Mutating a minibinder against the molybdopterin synthase sulfur carrier subunit

The target is the molybdopterin synthase sulfur carrier subunit from Maricaulis.

Target sequence: MALTIRYFAALRDRMGTAESVVDHMPGINGGGLAEWLIARDPAAEALAHPSVRLIINDEIAPRSQALQDGDTIAFCPPFSGG

Starting binder sequence: SPEARLMAFIREVISFVRELKKLFEKRGREETRFYKLAAKLVEEYEKYIANGKSKKHLEPVLKALREFLKYLNQ

A model of the two together, with the target as the first chain:
Amino acid sequence: MALTIRYFAALRDRMGTAESVVDHMPGINGGGLAEWLIARDPAAEALAHPSVRLIINDEIAPRSQALQDGDTIAFCPPFSGG
Amino acid sequence: SPEARLMAFIREVISFVRELKKLFEKRGREETRFYKLAAKLVEEYEKYIANGKSKKHLEPVLKALREFLKYLNQ
Repeated sequence: MALTIRYFAALRDRMGTAESVVDHMPGINGGGLAEWLIARDPAAEALAHPSVRLIINDEIAPRSQALQDGDTIAFCPPFSGG
Repeated sequence: SPEARLMAFIREVISFVRELKKLFEKRGREETRFYKLAAKLVEEYEKYIANGKSKKHLEPVLKALREFLKYLNQ
């Protein structure tokens, strides 16, 4: 009945934790999860940046991918040279 | 300098990639393309360091880095 969320690198520093566990919300996708987190913690606003990549169950995934109970979601920061 | 910025960027990506690689190994996900690209990048970076950071050992690092970032940003 839960989603496990991991934050990498600068996102981990911004969130103040490497991991969150939240109750699954039927009908939500990756983008909806980011919005839900932002609503509860302004620090999570970084997760909405379009350059932040989602990894769902260890595979690159679009924000439109529906989440299932027990999914693991990782947010990976953008990497830009300069 | 541009060179210093490039090296700082490479170190930042390597730090992330080492974390990712460890997680995938813990989960038994070594067969994924994501893992293979991450592992290749770490391998080439370690060779570069082990060989005194020579310019000729940097080129494989840059190639592996470009392939990893291409996959990450798909």

All structures and effects on binding described here are computed predictions, not measurements.

The first variant combines Glu19→Val and Arg27→Leu in the binder's first helix. Glu19 touches target Phe8 and forms a salt bridge with target Arg12, while Arg27 pairs with target Asp58 and hydrogen-bonds to target Thr72. When both mutations go in, predicted affinity falls. The binder can no longer be placed reliably. The lost polar links may matter, but neither mutation can be blamed alone.

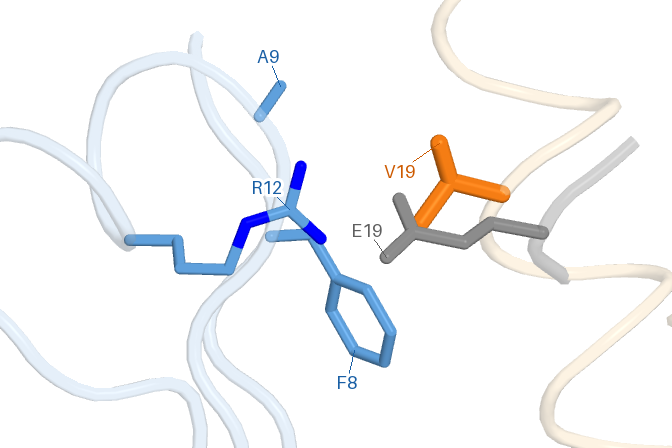
Glu19→Val, with the old side chain gray, the new one orange, and target Phe8, Ala9 and Arg12 blue. Only one of the repeated predictions is pictured each time, with dashes for its possible hydrogen bonds; a bond that most other predictions lack is treated as absent in the text.

The starting binder is next changed by Glu19→Tyr alone, replacing the acid beside target Phe8 and Arg12. What follows is a predicted impairment of binding. The complex is too uncertain to read contacts from, though the ring may be an awkward fit here.

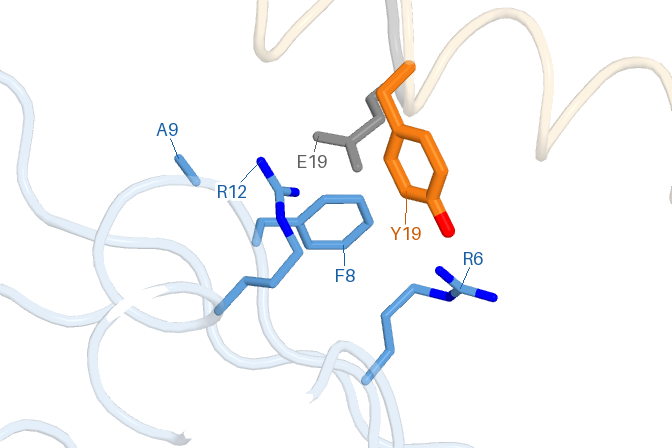
Glu19→Tyr laid onto the earlier pose, with target Arg6, Phe8, Ala9 and Arg12.

The binder's last residue, Gln74, rests against target Ile60 and hydrogen-bonds through its backbone to target Arg53. Introduce Gln74→Val and modelled binding declines. No dependable arrangement emerges, so contacts cannot explain the loss.

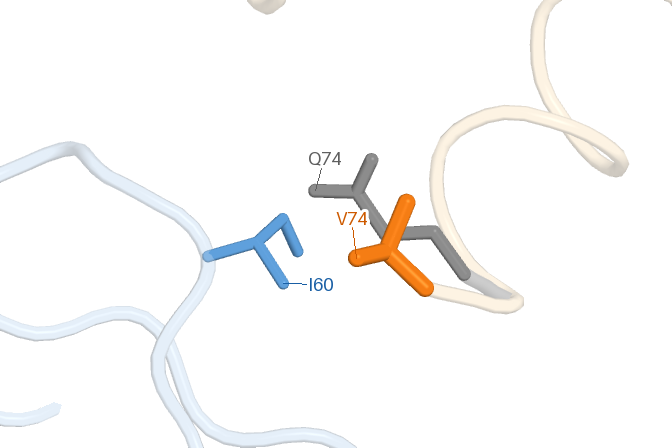
Gln74→Val beside target Ile60.

Phe24→His and Asn73→Trp alter the binder's first and third helices, where Phe24 lies against target Asp58 and Asn73 grazes target Arg53. With this pair, expected affinity falls. The binder's position becomes uncertain, and the two effects cannot be separated.

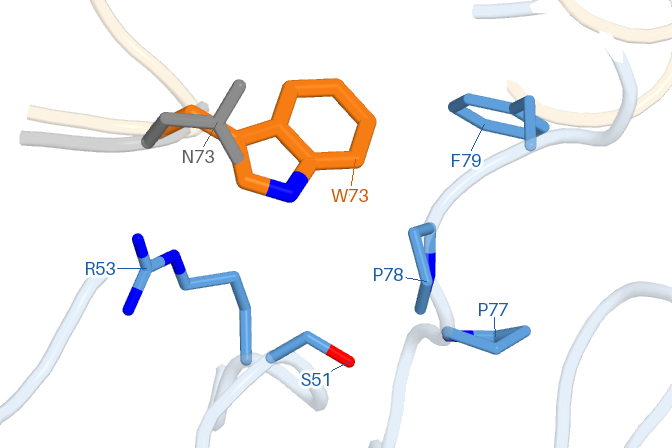
Asn73→Trp near target Ser51, Arg53, Pro77, Pro78 and Phe79.

The binder is changed by Glu19→Gln, which keeps the shape that meets target Phe8 but removes the charge that pairs with target Arg12. Computed binding is impaired, and the complex is poorly defined. In this particular background, the charge may help to seat the binder.

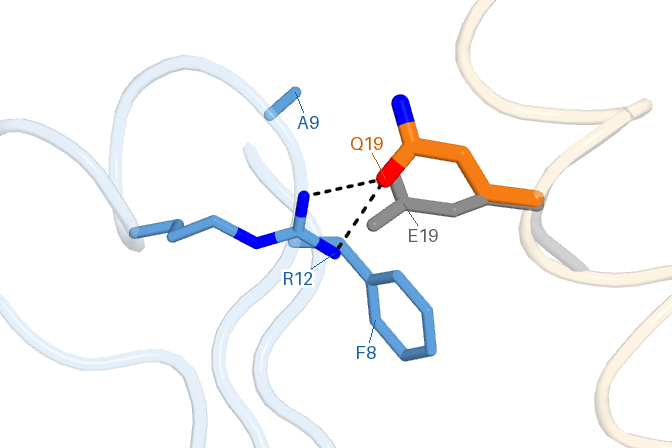
Glu19→Gln near target Phe8, Ala9 and Arg12.

Leu72, in the binder's third helix, touches target Arg53 and Phe79. Introduce Leu72→Tyr and the result is a large improvement in predicted binding. Tyr72 keeps those contacts, reaches target Ile60 and Cys76, and hydrogen-bonds to the backbone of target Pro77, while its own backbone bonds to Arg53. Binder Phe16 also gains target Pro77, and binder Asn73 bonds to the Phe79 backbone. The ring probably fills a largely nonpolar hollow, with the hydroxyl fixing its orientation. This variant replaces the starting binder as the running best.

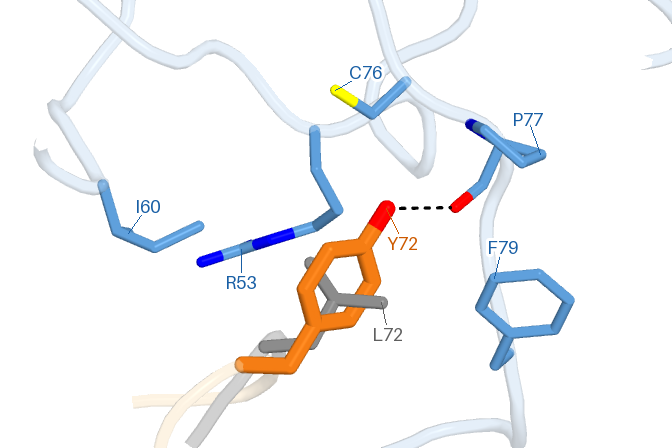
Leu72→Tyr among target Arg53, Ile60, Cys76, Pro77 and Phe79.

The next variant carries Phe16→Trp and Phe34→Val. Binder Phe16, in the first helix, covers target Phe8, Cys76, Pro77 and Phe79, and Phe34, in the second, meets target Ile55 and Ile60. When both go into the running best, predicted affinity falls sharply. Trp16 keeps its neighbours and adds target Ala9, but Val34 only brushes target Ile55 and Asp58. Valine may be too short, although crowding by tryptophan is also possible.

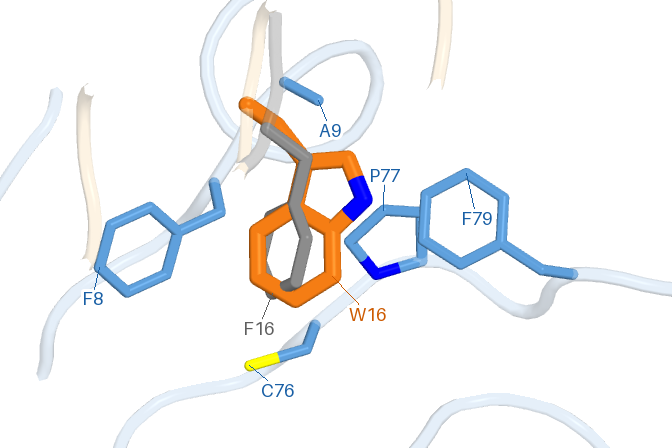
Phe16→Trp with target Phe8, Ala9, Cys76, Pro77 and Phe79.

The binder is changed by Val17→Ala, at a first-helix position without lasting target contact, and Tyr72→Gln, which removes the ring bonded to target Pro77. A severe impairment of modelled binding follows. Ala17 stays out of the interface, Gln72 retains only target Phe79, and binder Phe16 loses Pro77. The missing tyrosine is the likelier cause, though Ala17 could affect the fold.

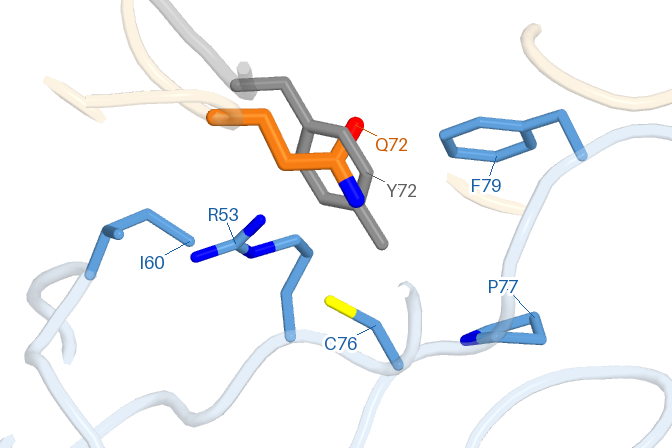
Tyr72→Gln with target Arg53, Ile60, Cys76, Pro77 and Phe79.

Binder Phe24 sits against the acidic target Asp58. Introduce Phe24→Arg and computed binding declines steeply. Arg24 does form a salt bridge with Asp58, and binder Thr32 gains contacts nearby, but binder Arg27 loses target Thr72 and binder Phe16 loses target Pro77. The new charge pair seems to come at the cost of fit elsewhere.

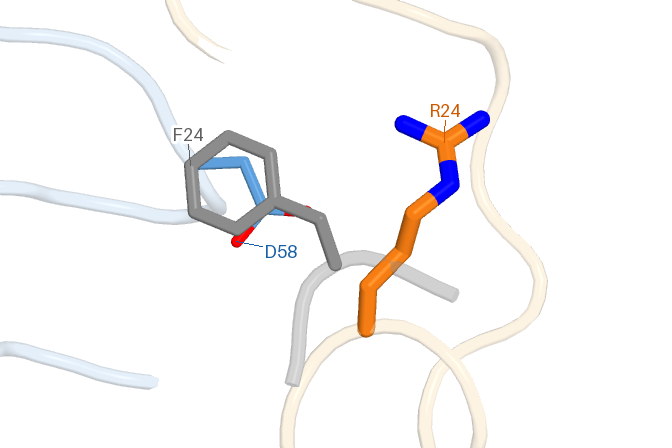
Phe24→Arg beside target Asp58, with the old binder laid onto the new pose.

Phe34→Trp enlarges the binder ring on target Ile55 and Ile60, while Tyr72→Gln removes the one among target Arg53, Ile60, Cys76 and Phe79. With both in place, expected affinity drops greatly. No trustworthy complex results. Losing tyrosine could again account for this, leaving the effect of Trp34 unknown.

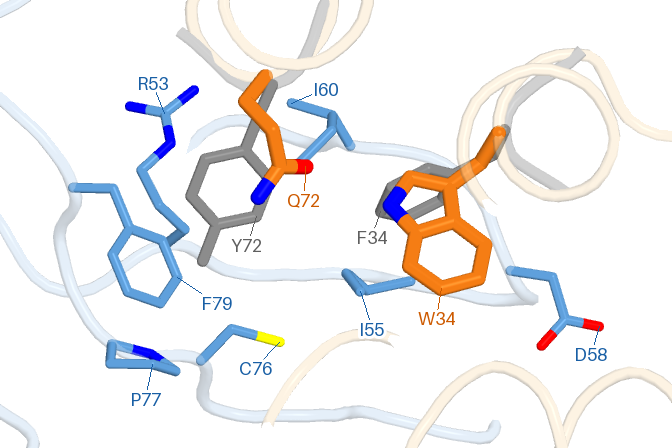
Tyr72→Gln and Phe34→Trp laid onto the earlier pose, with target residues including Arg53, Ile55, Ile60 and Phe79.

The binder is changed by Phe9→Ile in the first helix and Leu69→Ala in the third. Phe9 leans on target Phe79, which Leu69 only skims. Predicted binding is impaired. Ile9 merely grazes target Gly82, Ala69 makes no lasting contact, and binder Asn73 loses its bond to Phe79. Thinner coverage of Phe79 is a plausible reason.

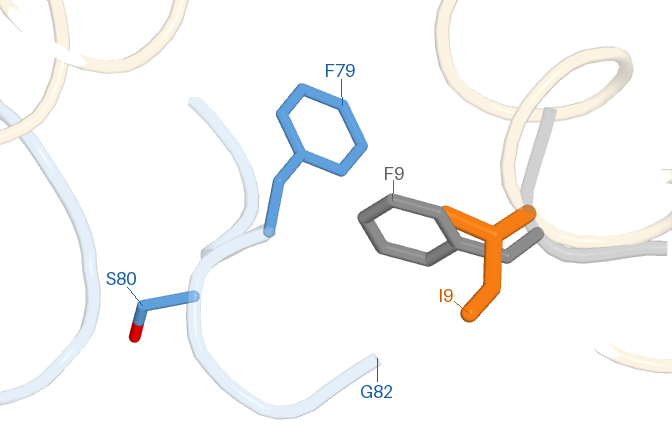
Phe9→Ile near target Phe79, Ser80 and Gly82.

Binder Phe9 and Phe16 both touch target Phe79, with Phe16 extending over target Phe8, Cys76 and Pro77. Introduce Phe9→Tyr with Phe16→Ala and there is a large decline in modelled binding. The binder has no clear placement. Alanine would probably leave a central gap, but the hydroxyl of Tyr9 may contribute too.

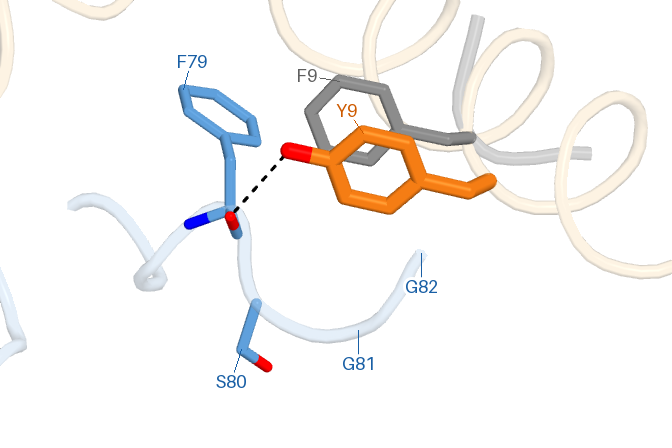
Phe9→Tyr near target Phe79, Ser80, Gly81 and Gly82.

Phe24→Lys and Tyr72→Ile replace the binder rings that meet target Asp58 and the hollow by target Pro77, respectively. When they go in, computed affinity falls a long way. The geometry is unresolved, but isoleucine cannot supply tyrosine's side-chain hydrogen bond, and lysine may share arginine's difficulty at position 24.

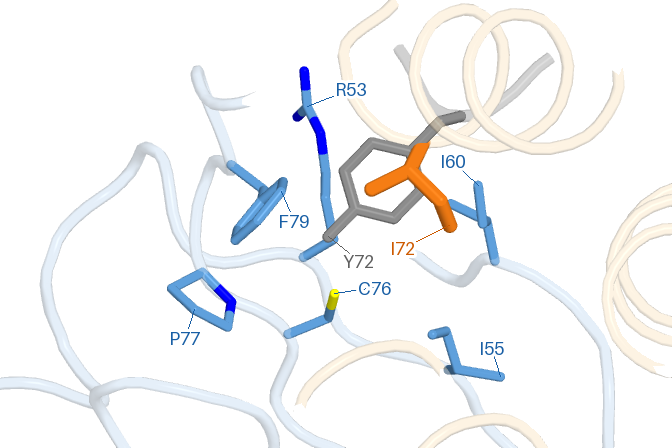
Tyr72→Ile with target Arg53, Ile55, Ile60, Cys76, Pro77 and Phe79.

The binder is changed by Glu43→Asn, at a second-helix position with no persistent target contact. No net effect on binding is predicted. Asn43 also stays clear of the target, which probably explains the tolerance, and the mutation is not carried forward.

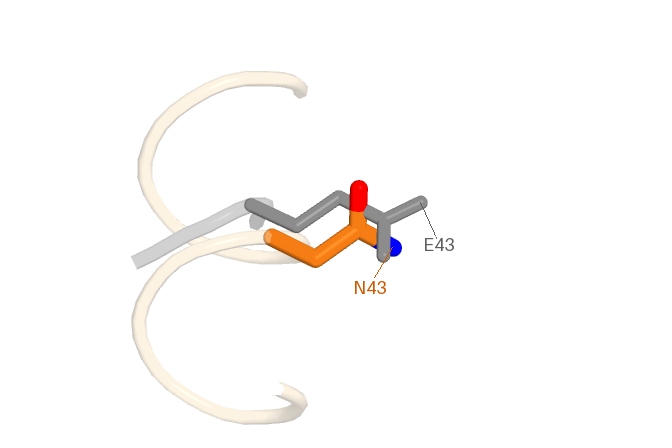
Glu43→Asn, with no target residue close enough to draw.

Leu20, in the binder's first helix, touches target Phe8, and binder Asn73 bonds to the backbone of target Phe79. Introduce Leu20→Met with Asn73→Val and expected binding declines sharply. Met20 still meets Phe8, but Val73 only brushes target Arg53. Binder Glu12 gains bonds to target Ser80, while binder Leu23 and Arg27 lose target Arg6 and Thr72, respectively. Either the lost Asn73 bond or this wider shift could be responsible.

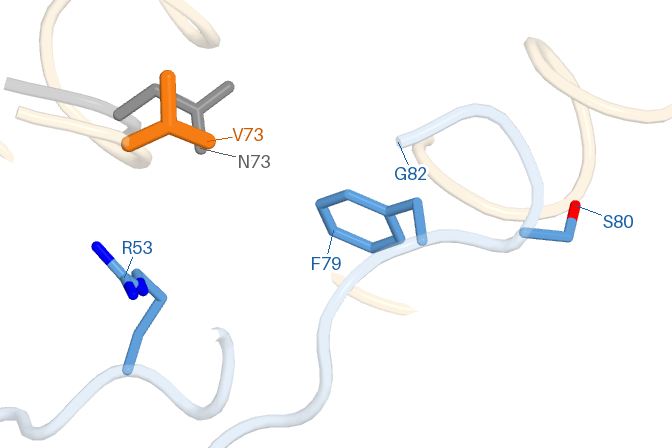
Asn73→Val near target Arg53, Phe79, Ser80 and Gly82.

Glu19→Lys reverses the binder charge beside target Phe8 and Arg12, and Phe24→Ile trims the side chain on target Asp58. When both go in, predicted affinity rises. Ile24 keeps Asp58, and the binder's adjoining loop gains contacts, Arg29 with target Asn57 and Thr32 with target Asp58 and Glu59. Lys19, however, sits near the like charge of Arg12, and some links lapse, including the hydrogen bond from binder Arg27 to target Thr72. A smaller nonpolar residue at 24 may let the loop settle, but neither mutation is tested alone. Both join Tyr72 in the running best.

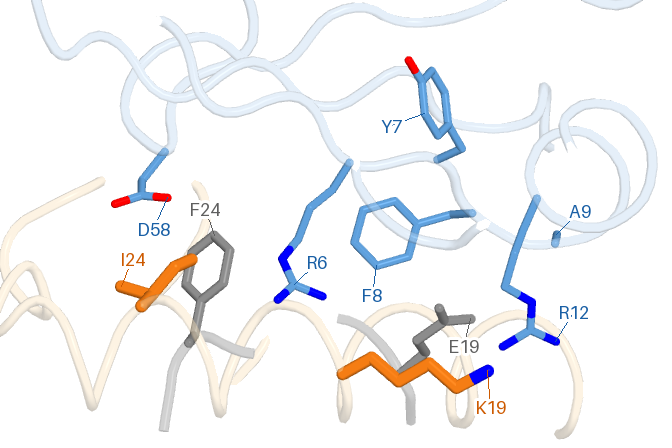
Glu19→Lys and Phe24→Ile with target residues including Arg6, Phe8, Arg12 and Asp58.

This binder is changed by Ile24→Asn and Phe34→Leu, at residues touching target Asp58 and Ile55, respectively. What follows is a major impairment of modelled binding. Asn24 still meets Asp58, and Leu34 reaches target Ile55, Glu59 and Ile60, but binder Tyr71 loses Ile60 and binder Phe16 loses target Pro77. As with arginine, a polar residue at 24 may disturb the overall seating.

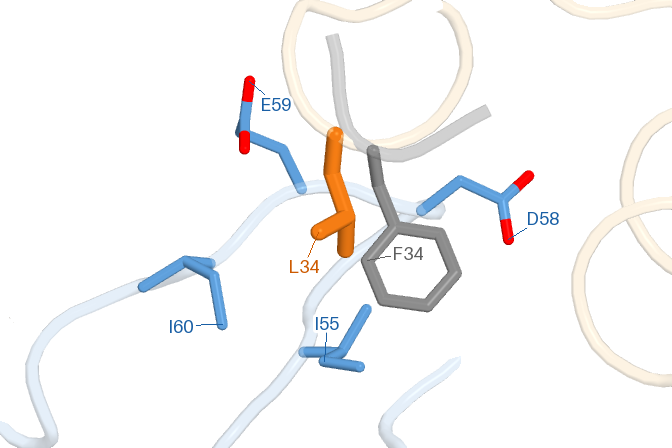
Phe34→Leu with target Ile55, Asp58, Glu59 and Ile60.

In the binder's first helix, Glu12 lies against target Phe79 and Lys19 is near target Arg12. Introduce Glu12→Thr with Lys19→Glu and computed binding declines. Glu19 regains its salt bridge and target Phe8, but Thr12 scarcely reaches Phe79, binder Leu20 loses Phe8, and binder Thr32 loses target Asp58. The restored bridge apparently does not offset these losses.

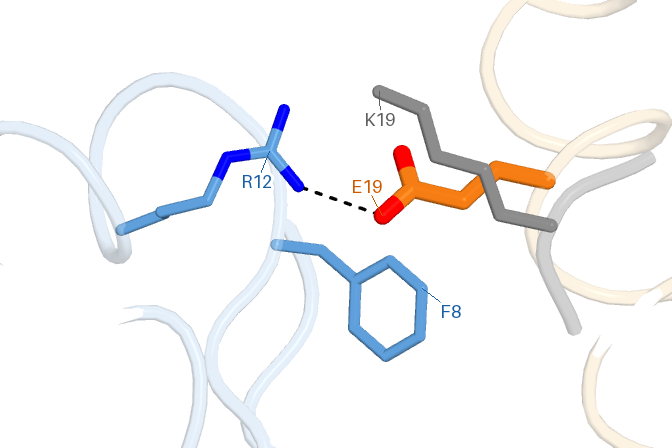
Lys19→Glu beside target Phe8 and Arg12.

Leu23→Ile alters the binder's first-helix contact with target Arg6, and Phe34→Leu its second-helix contact with target Ile55. With the two together, predicted affinity rises. Ile23 touches both Arg6 and target Phe8, while binder Leu20 shifts from Phe8 to Ile55. Leu34 meets target Ile55, Asp58 and Glu59, and its backbone bonds to Glu59. These aliphatic side chains may fit together more closely, and the result suggests that Asn24 was the main liability when Leu34 appeared before. This variant becomes the running best.

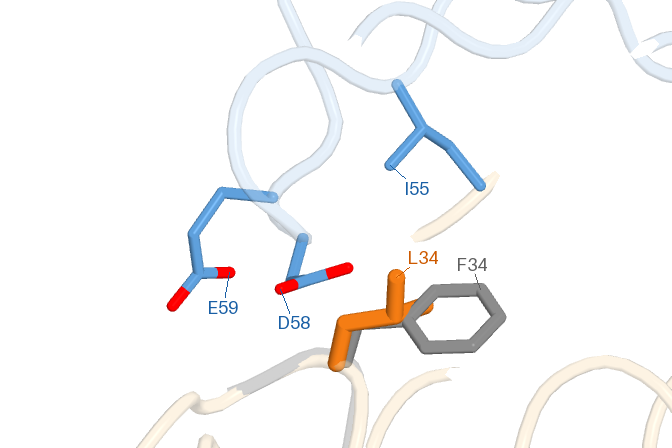
Phe34→Leu with target Ile55, Asp58 and Glu59.

The best design overall carries Glu19→Lys, Leu23→Ile, Phe24→Ile, Phe34→Leu and Leu72→Tyr. It has a confidently modelled interface and is predicted to bind far better than the starting binder.

Final binder sequence: SPEARLMAFIREVISFVRKLKKIIEKRGREETRLYKLAAKLVEEYEKYIANGKSKKHLEPVLKALREFLKYYNQ

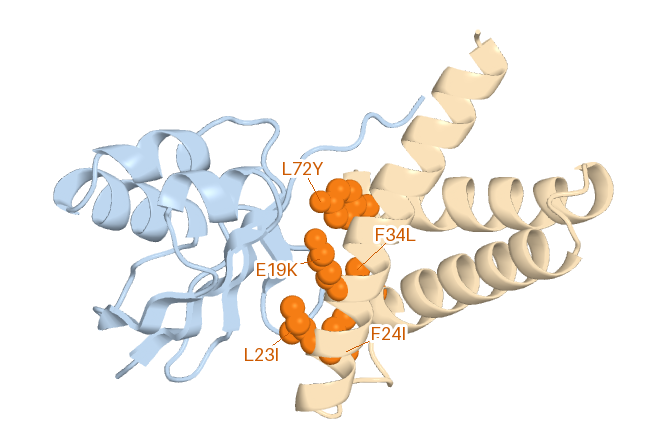
The final complex, with the target pale blue, the binder pale orange and the side chains that differ from the start as orange spheres.

The predictions most clearly favor tyrosine at binder position 72, with its ring among target Arg53, Ile60, Cys76 and Phe79 and its hydroxyl bonded to the Pro77 backbone. On the weaker evidence of paired mutations, they favor keeping target Phe79 surrounded by binder Phe9, Glu12, Phe16 and Asn73, with Phe16 also spanning target Phe8, Cys76 and Pro77.

Along target Arg6, Phe8, Ile55 and Asp58, the predictions favor medium-sized aliphatic side chains: binder Leu20, Ile23, Ile24 and Leu34. Binder Arg27 and Arg29 supply the salt bridges to Asp58, and binder Tyr71 holds target Glu59 and Ile60. Position 19 depends on context, since neutral replacements hurt the starting binder yet the best design does without the acid. The changes to avoid are removing Tyr72, shrinking the residues around target Phe79, placing a charged or polar residue at 24, and probably shortening 34 to valine. For this target, the predictions favor close nonpolar fit and hydrogen bonds to its backbone over an added salt bridge.